A Nanobody Against a Fungal Cupredoxin

The target is a cupredoxin from Pleosporales, an order of fungi; cupredoxins are typically small copper-binding proteins. The binder is a nanobody, a single antibody domain that recognizes its target mainly through three loops, CDR1 to CDR3. Every structure and every effect on binding described here is computed, not measured, and whether any of these designs really binds is unknown.

Target sequence: MFSSTLVALAALPLAFAQYYPQANATSTYAPSASGTAAPAVQTVTVGLGGLIFTPDTIHAKAGEKIAFEFYPKNHSVVQADFDNPCNPSDNAIFSGFFPTTAPGPNEKTFEITVKDDKPIWLYCAALLPSPHCAQGMVAVINPP

Starting design: EVQLVESGGGLVQAGGSLRLSCVASGIIDDDDTMAWYRQPPGNERDWVATISDSETDYADSVKGRFTVSRDNAKNTLYLQMNSLEPEDTATYYCWDNDDLIWGQGTLVTVSS

In silico complex, binder last:
């Protein structure tokens, strides 16, 4: 008769080093007397297995975080307007570029905090070997 | 902070050549990715050519006719356009992909 319940502790990654292309690096520990929910963090891979965000459709509530992990060769996260794809919006989210050697992921990540339930249209602005956005390297947070 | 100024546009006969220049007002890192785009009258802006370090790439419609290059000493990006066709008529824009900055544009008109 085997009845063992193991308590698995999931440790969140430590805060990453500050650098210009990072939106923020946060510890989400919530010191409460009883268990507390850290803000949800979703991971999106950028360039794993091709010119693609995975997932390319993201659902997130206000206060939730999205962490982008970058894969070879060189990718970015940039916000566009719906009616002007592959061009940055005014005051766009912009990660900078993450050149990444195989196999990845890059040691650096890019993180955003979702502020509301409105759609956020994203693309990769890399232009080599050909424009990634024109090849369909796009994503959306909270599609309408 | 970086400003991009294109020049060299004008009217040219089909089969002719032009060289466009794009001068950056600030210092551009040699690793910066720069590009040329064009916007034909009444159409969307189309990618033409990219240069980053020593790597280049071209839209299929211009391969073999256009050459992108840069002169780091002058902070200048070039587009050599040969064997021009009326379909090449457009406003040509310099693009700094690392800073997401457009130039002002220079008009190229290719007459038949």
């Amino acid at each position: 008769m085997f009845s063992s319940t193991l308590v698995a502790l999931a440790a969140l990654p430590l805060a990453f080093a500050q650098y210009y292309p990072q939106a923020n690096a946060t510890s989400t520990y919530a010191p409460s007397a009883s268990g507390t929910a850290a803000p949800a963090v979703q991971t999106v891979t950028v360039g794993l297995g091709g010119l693609i965000f995975t997932p390319d459709t993201i659902h997130a509530k206000a206060g939730e975080k999205i962490a982008f992990e970058f894969y070879p060769k060189n990718h970015s996260v940039v916000q566009a307007d719906f009616d002007n794809p592959c061009n940055p919006s005014d005051n766009a989210i912009f990660s900078g570029f993450f050149p990444t050697t195989a196999p990845g992921p890059n040691e650096k990540t890019f993180e955003i905090t979702v502020k509301d339930d409105k759609p956020i249209w994203l693309y990769c602005a890399a232009l080599l070997p050909s424009p990634h956005c024109a090849q369909g390297m796009v994503a959306v947070i909270n599609p309408p | 902070e970086v400003q991009l100024v294109e020049s060299g546009g004008g009217l040219v006969q089909a089969g002719g050549s032009l060289r466009l220049s794009c001068v950056a007002s600030g210092i551009i890192d040699d690793d910066d990715t720069m590009a040329w785009y064009r916007q034909p009258p009444g159409n969307e802006r189309d990618w033409v050519a990219t240069i980053s370090d020593s790597e280049t790439d071209y839209a299929d419609s211009v391969k073999g006719r256009f050459t992108v290059s840069r002169d780091n000493a002058k902070n200048t990006l070039y587009l050599q356009m040969n064997s021009l066709e009326p379909e090449d008529t457009a406003t040509y824009y310099c693009w700094d992909n690392d800073d997401l900055i457009w130039g002002q544009g220079t008009l190229v008109t290719v007459s038949s």

Residues are numbered sequentially along each chain. The modelled site on the target is made of loops and is largely nonpolar: V78, P88, F94, F97 and the stretch from A125 to P131. In the starting design, framework residue W47 packs against target P131. In CDR2, T50 lies against L127 and L128, E55 against L128, and D57 against P129, with a hydrogen bond to S130. In CDR3, W95 covers P88, L100 covers P88 and F94, and N97 sits on F97 and L127 while its side chain hydrogen-bonds to the backbone of A125. Each design below is compared with the incumbent, the best design so far.

The first design carries A35→Y, in CDR1. Relative to the incumbent, the mutation is predicted to weaken the association with the target greatly. A35 makes only light contact with target L127, and with tyrosine the model finds no reliable placement. A likely reason is size: a bulky ring replaces a single methyl group. The starting design remains the incumbent.

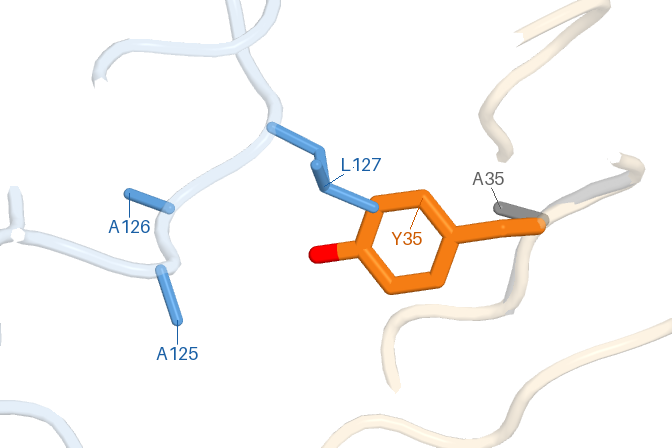
A35→Y in close-up, with the old side chain gray, the new one orange and target residues A125, A126 and L127 blue, the variant laid onto the earlier design's pose. These views use one predicted model apiece and draw its polar contacts as dashes; the text counts only contacts that most of the models share.

The next design carries D57→G, in CDR2. The predicted effect is highly favorable for binding. The aspartate's packing on target P129 and its hydrogen bond to S130 are lost, and G57 only grazes L128 and P129. In exchange, W47 now packs on S130 as well, and the side chain of T50 hydrogen-bonds to the backbone of L127. Perhaps removing a charged side chain from beside a proline and a leucine lets its neighbors settle closer. D57→G is carried forward.

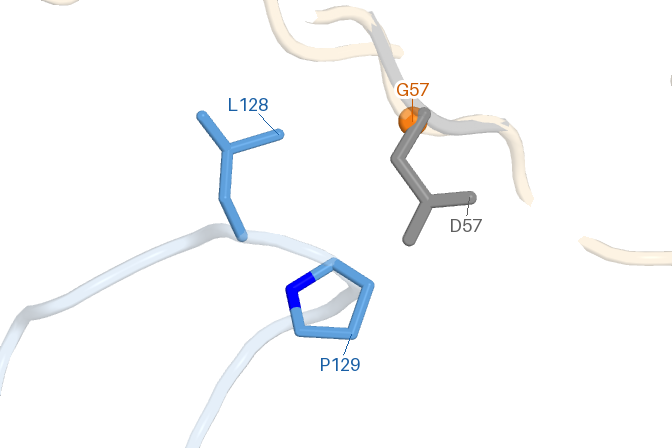
D57→G beside target residues L128 and P129, the old binder laid onto the new pose.

Y58→L + N97→G changes CDR2 and CDR3 together. This is probably a much worse binder, by prediction. Y58 touches target P129 lightly, and L58 has no lasting contact. N97 loses its packing on F97 and L127 and its hydrogen bond to A125, leaving G97 with slight contacts to F94 and F97. Glycine has no side chain to offer, which may matter most, but the pair is not separated. The incumbent is unchanged.

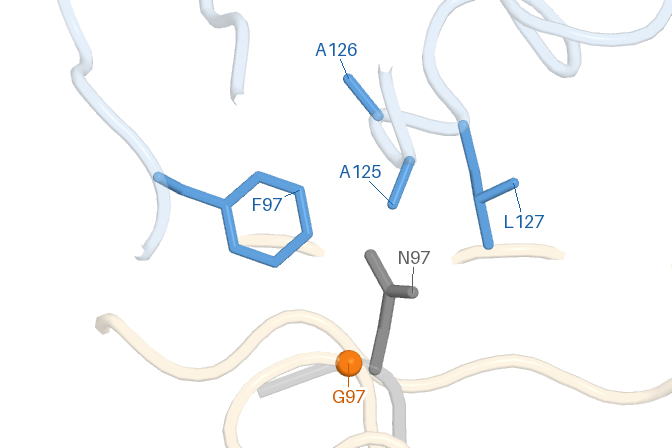
N97→G beside target residues F97, A125, A126 and L127.

G57→L puts a larger side chain at the CDR2 position that now holds glycine. Relative to the incumbent, the mutation is predicted to weaken the association greatly. G57 makes light contact with target L128 and P129; with leucine, no dependable pose emerges. Leucine is nonpolar like its surroundings, so bulk is the likelier problem. Glycine stays.

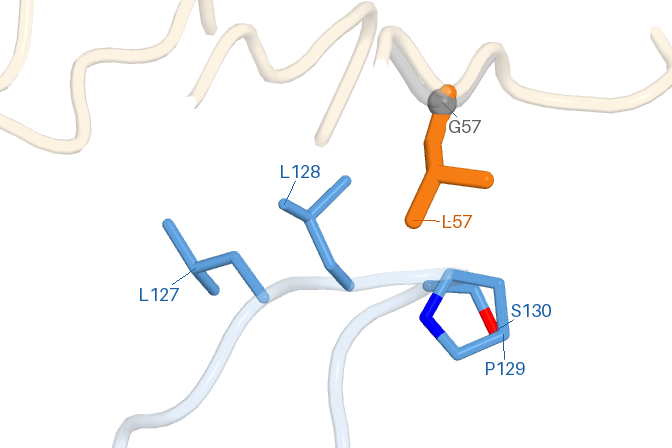
G57→L beside target residues L127, L128, P129 and S130, the variant laid onto the earlier design's pose.

W95→Q + D99→R changes two CDR3 residues. The predicted effect is favorable for binding. W95 gives up its packing on target P88, and Q95 brushes L127 instead; residue 99 has no lasting contact before or after. T50 also loses its hydrogen bond to L127, and N97 its packing on F97. The contacts lost do not explain the gain, and neither mutation can be credited alone. Both are carried forward.

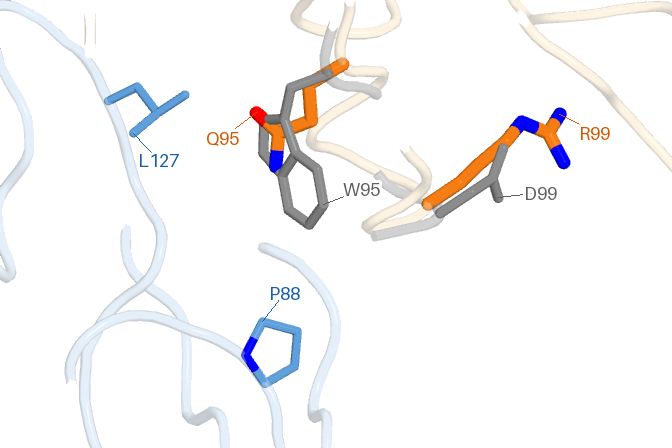
W95→Q + D99→R beside target residues P88 and L127.

N97→M + L100→M places two methionines in CDR3. This is probably a much worse binder, by prediction. M100 keeps L100's packing on target P88 and F94, and M97 packs on F97, A126 and L127, more widely than N97 did. What disappears is the hydrogen bond to the backbone of A125, which methionine's nonpolar side chain cannot replace. That loss is the likeliest cause, though the two mutations were made together. The incumbent stands.

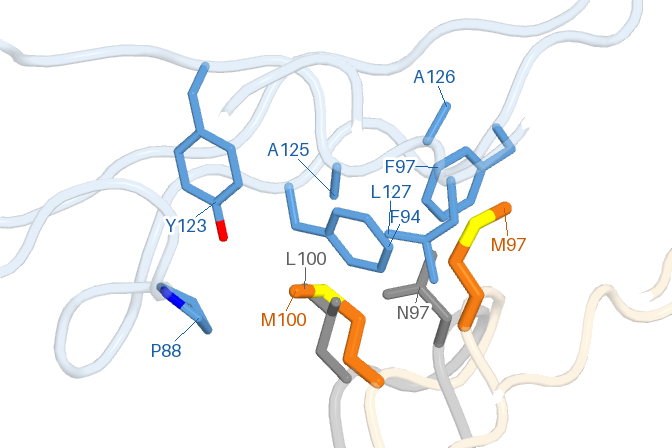
N97→M + L100→M beside target residues P88, F94, F97, Y123, A125, A126 and L127.

G57→L + N97→D joins a CDR2 mutation to one in CDR3. Relative to the incumbent, the pair is predicted to weaken the association greatly. Neither new residue can be placed with confidence, so the contacts of N97 with target A125 and L127 have no reliable successor. G57→L is already predicted to be harmful by itself, so this design says little about aspartate at 97. Neither is kept.

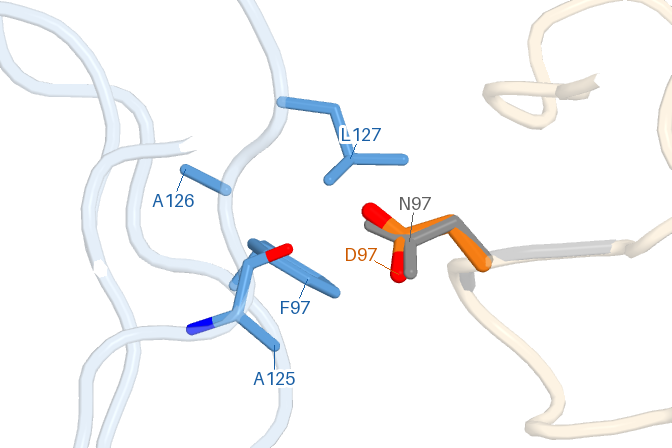
N97→D beside target residues F97, A125, A126 and L127, the variant laid onto the earlier design's pose.

N97→S + D98→E alters neighboring CDR3 residues. The predicted effect is highly unfavorable for binding. S97 loses the hydrogen bond to target A125 and only skims F97 and L127, while E98 keeps the same faint contacts with F94 and F97 that D98 has. Serine is polar but shorter than asparagine, and may simply not reach. The contacts point to position 97, without proving it. The incumbent stays.

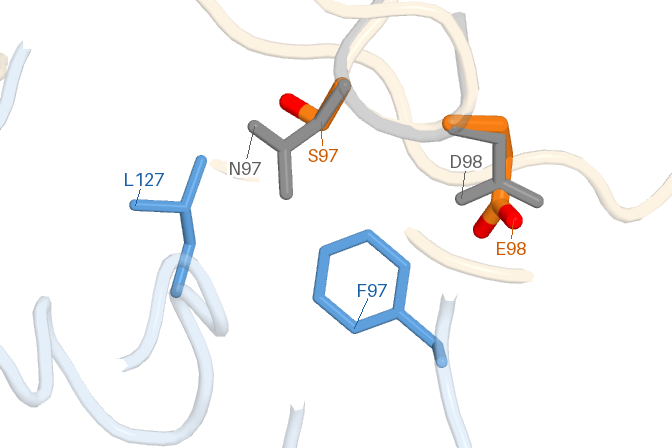
N97→S + D98→E beside target residues F97 and L127, the old binder laid onto the new pose.

T50→G + T56→V changes two CDR2 residues. This is probably a worse binder, by prediction. T50 packs on target L127 and L128, whereas G50 only touches L128; residue 56 touches L128 lightly either way. T33 now packs on L128, W47 on L127 and D98 on F97, yet these gains do not make up the difference. The missing side chain at 50 is a plausible cause. The incumbent is kept.

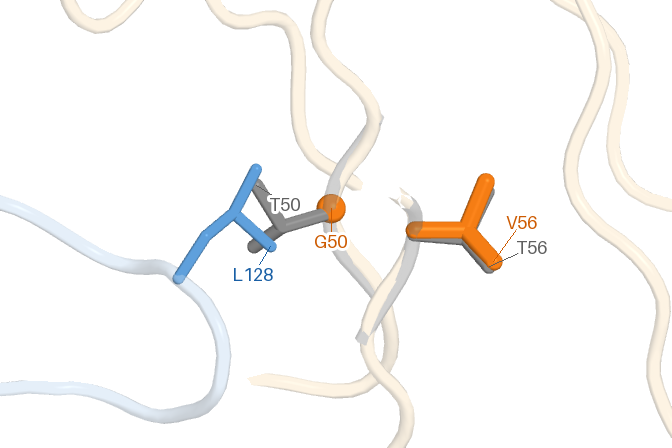
T50→G + T56→V beside target residue L128, the old binder laid onto the new pose.

A35→M + L100→M pairs CDR1 with CDR3. Relative to the incumbent, the pair is predicted to weaken the association greatly. A35 has slight contact with target L127, and L100 packs on P88 and F94; neither methionine has a trustworthy position. Methionine is much larger than alanine, so crowding at 35 is possible, but the shares of the two mutations are unknown. Neither is adopted.

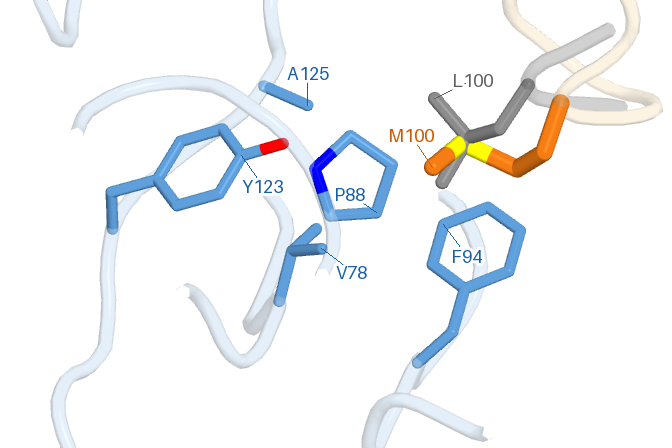
L100→M beside target residues V78, P88, F94, Y123 and A125, the variant laid onto the earlier design's pose.

T50→V returns to CDR2 with a side chain of nearly the same size. The predicted effect is unfavorable for binding. V50 still packs on target L127 and L128, while W47 shifts its packing from S130 to L127. Valine lacks threonine's hydroxyl group, which may count in this setting, but the contacts do not settle the matter. Threonine stays.

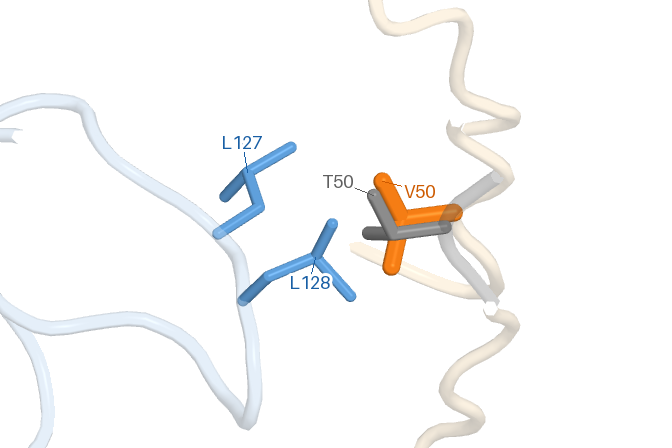
T50→V beside target residues L127 and L128.

E55→W + L100→Y brings two aromatic residues into CDR2 and CDR3. This is probably a much worse binder, by prediction. E55 packs on target L128 and L100 on P88 and F94; the model cannot place either replacement securely. Both new side chains are larger, so poor fit is a reasonable guess, with no way to divide the blame. The incumbent is unchanged.

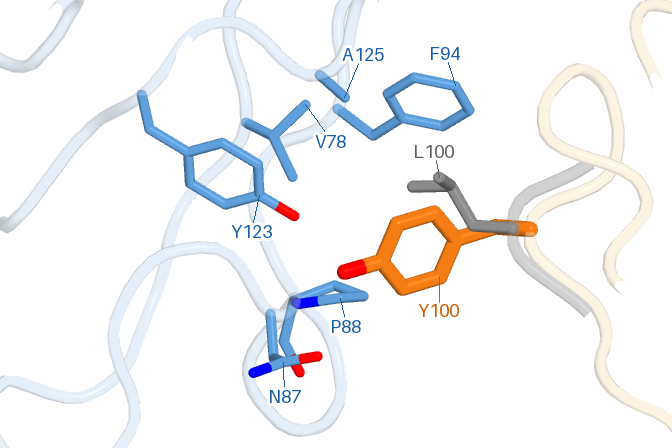
L100→Y beside target residues V78, N87, P88, F94, Y123 and A125, the variant laid onto the earlier design's pose.

M34→L + N97→T combines CDR1 and CDR3. Relative to the incumbent, the pair is predicted to weaken the association greatly. M34 has no lasting contact with the target, while N97 holds A125 and L127; in the variant, neither residue is confidently placed. Threonine lacks asparagine's amide group, which could cost the hydrogen bond, though M34→L may contribute too. Asparagine is retained.

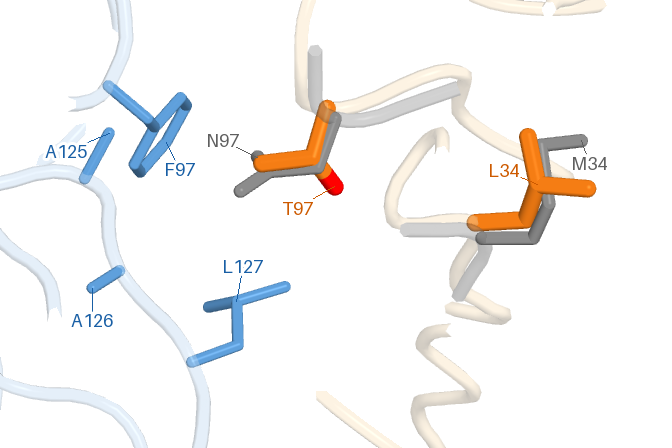
M34→L + N97→T beside target residues F97, A125, A126 and L127.

D98→T + R99→K changes adjacent CDR3 residues. The predicted effect is favorable for binding. T98 has the same light contacts with target F94 and F97 as D98, K99 gains a slight one with F94, and the whole pose shifts. Threonine removes a negative charge beside two aromatic rings, which may help, but the contacts change too little to explain the result or separate the pair. Both mutations are carried forward.

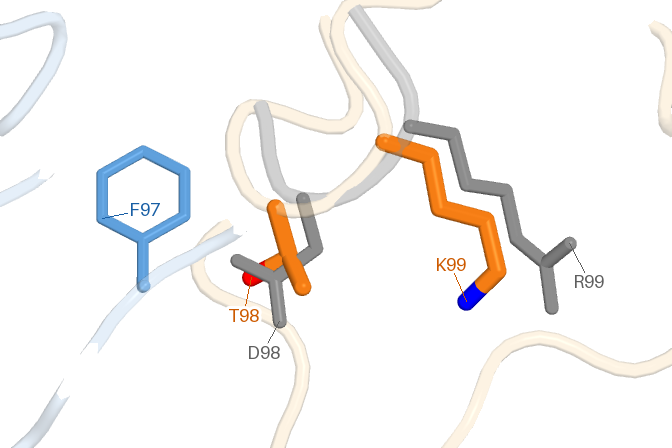
D98→T + R99→K beside target residue F97.

G57→F + L100→V enlarges one side chain in CDR2 and trims another in CDR3. This is probably a much worse binder, by prediction. L100 now packs on target V78 as well as P88 and F94, and G57 still only grazes L128 and P129; neither replacement has a credible pose. Phenylalanine's bulk at 57 is a likely difficulty, but valine's part is unresolved. The incumbent stands.

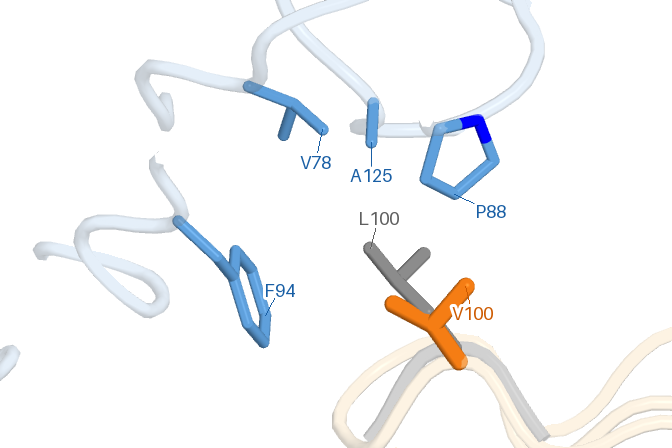
L100→V beside target residues V78, P88, F94 and A125, the variant laid onto the earlier design's pose.

E55→L + G57→R changes two CDR2 residues. Relative to the incumbent, the pair is predicted to weaken the association greatly. L55 still packs on target L128, and R57 now packs there too, but the pose shifts and W47 loses S130. A long, charged arginine may disturb the close fit that glycine allows, though the loss of E55's charge could also matter. The incumbent is kept.

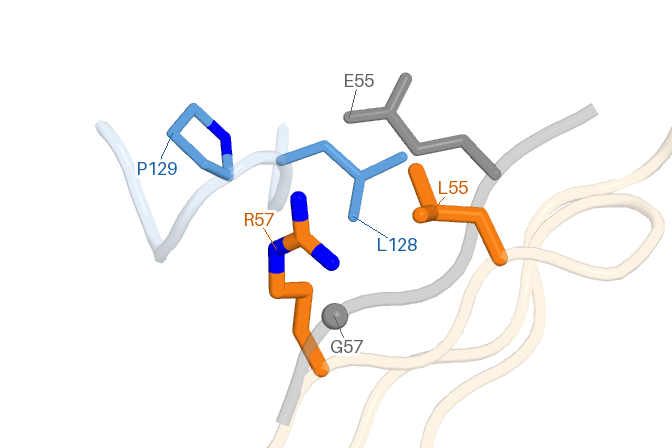
E55→L + G57→R beside target residues L128 and P129.

The best design overall is therefore the one that carries D57→G, W95→Q, D98→T and, at position 99, aspartate replaced first by arginine and then by lysine. It is predicted to bind far better than the starting design.

Final design: EVQLVESGGGLVQAGGSLRLSCVASGIIDDDDTMAWYRQPPGNERDWVATISDSETGYADSVKGRFTVSRDNAKNTLYLQMNSLEPEDTATYYCQDNTKLIWGQGTLVTVSS

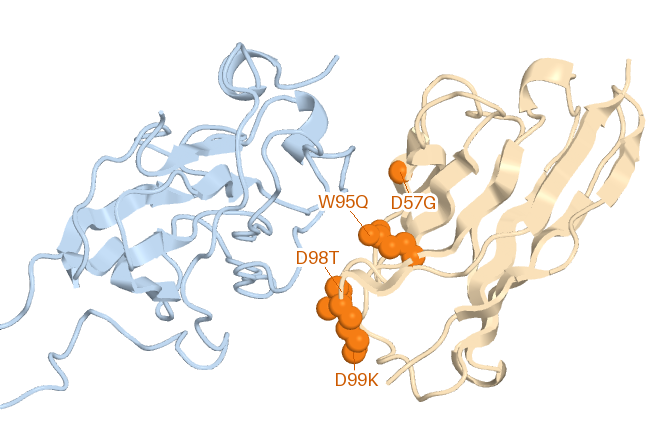
The whole final complex, with the target pale blue, the binder pale orange and the side chains that differ from the start shown as orange spheres.

The predictions favor a binder that fits closely against this largely nonpolar site and places a few polar groups precisely. In CDR3, N97 carries the hydrogen bond to the backbone of target A125 and packs on L127. Glycine, methionine, aspartate, serine and threonine are all predicted to be much worse there, though each was tested with a partner. L100 fills the area around V78, P88 and F94; methionine, tyrosine and valine all appear in poor designs, again never alone. In CDR2, position 57 wants glycine: aspartate and leucine are each predicted to be worse by direct comparison, and phenylalanine and arginine fare badly in pairs. T50 is best left as threonine, facing L127 and L128, and E55, against L128, is best left alone until its replacements are tested singly. W47 supports the site from the framework, on S130 and P131. In CDR1, A35 should stay small, since tyrosine alone is predicted to be very harmful. Glutamine at 95, threonine at 98 and lysine at 99 belong to the best design, but their separate contributions remain unknown. Above all, the predictions advise against adding bulk at 35 or 57, and against trading N97's hydrogen bond for more nonpolar contact.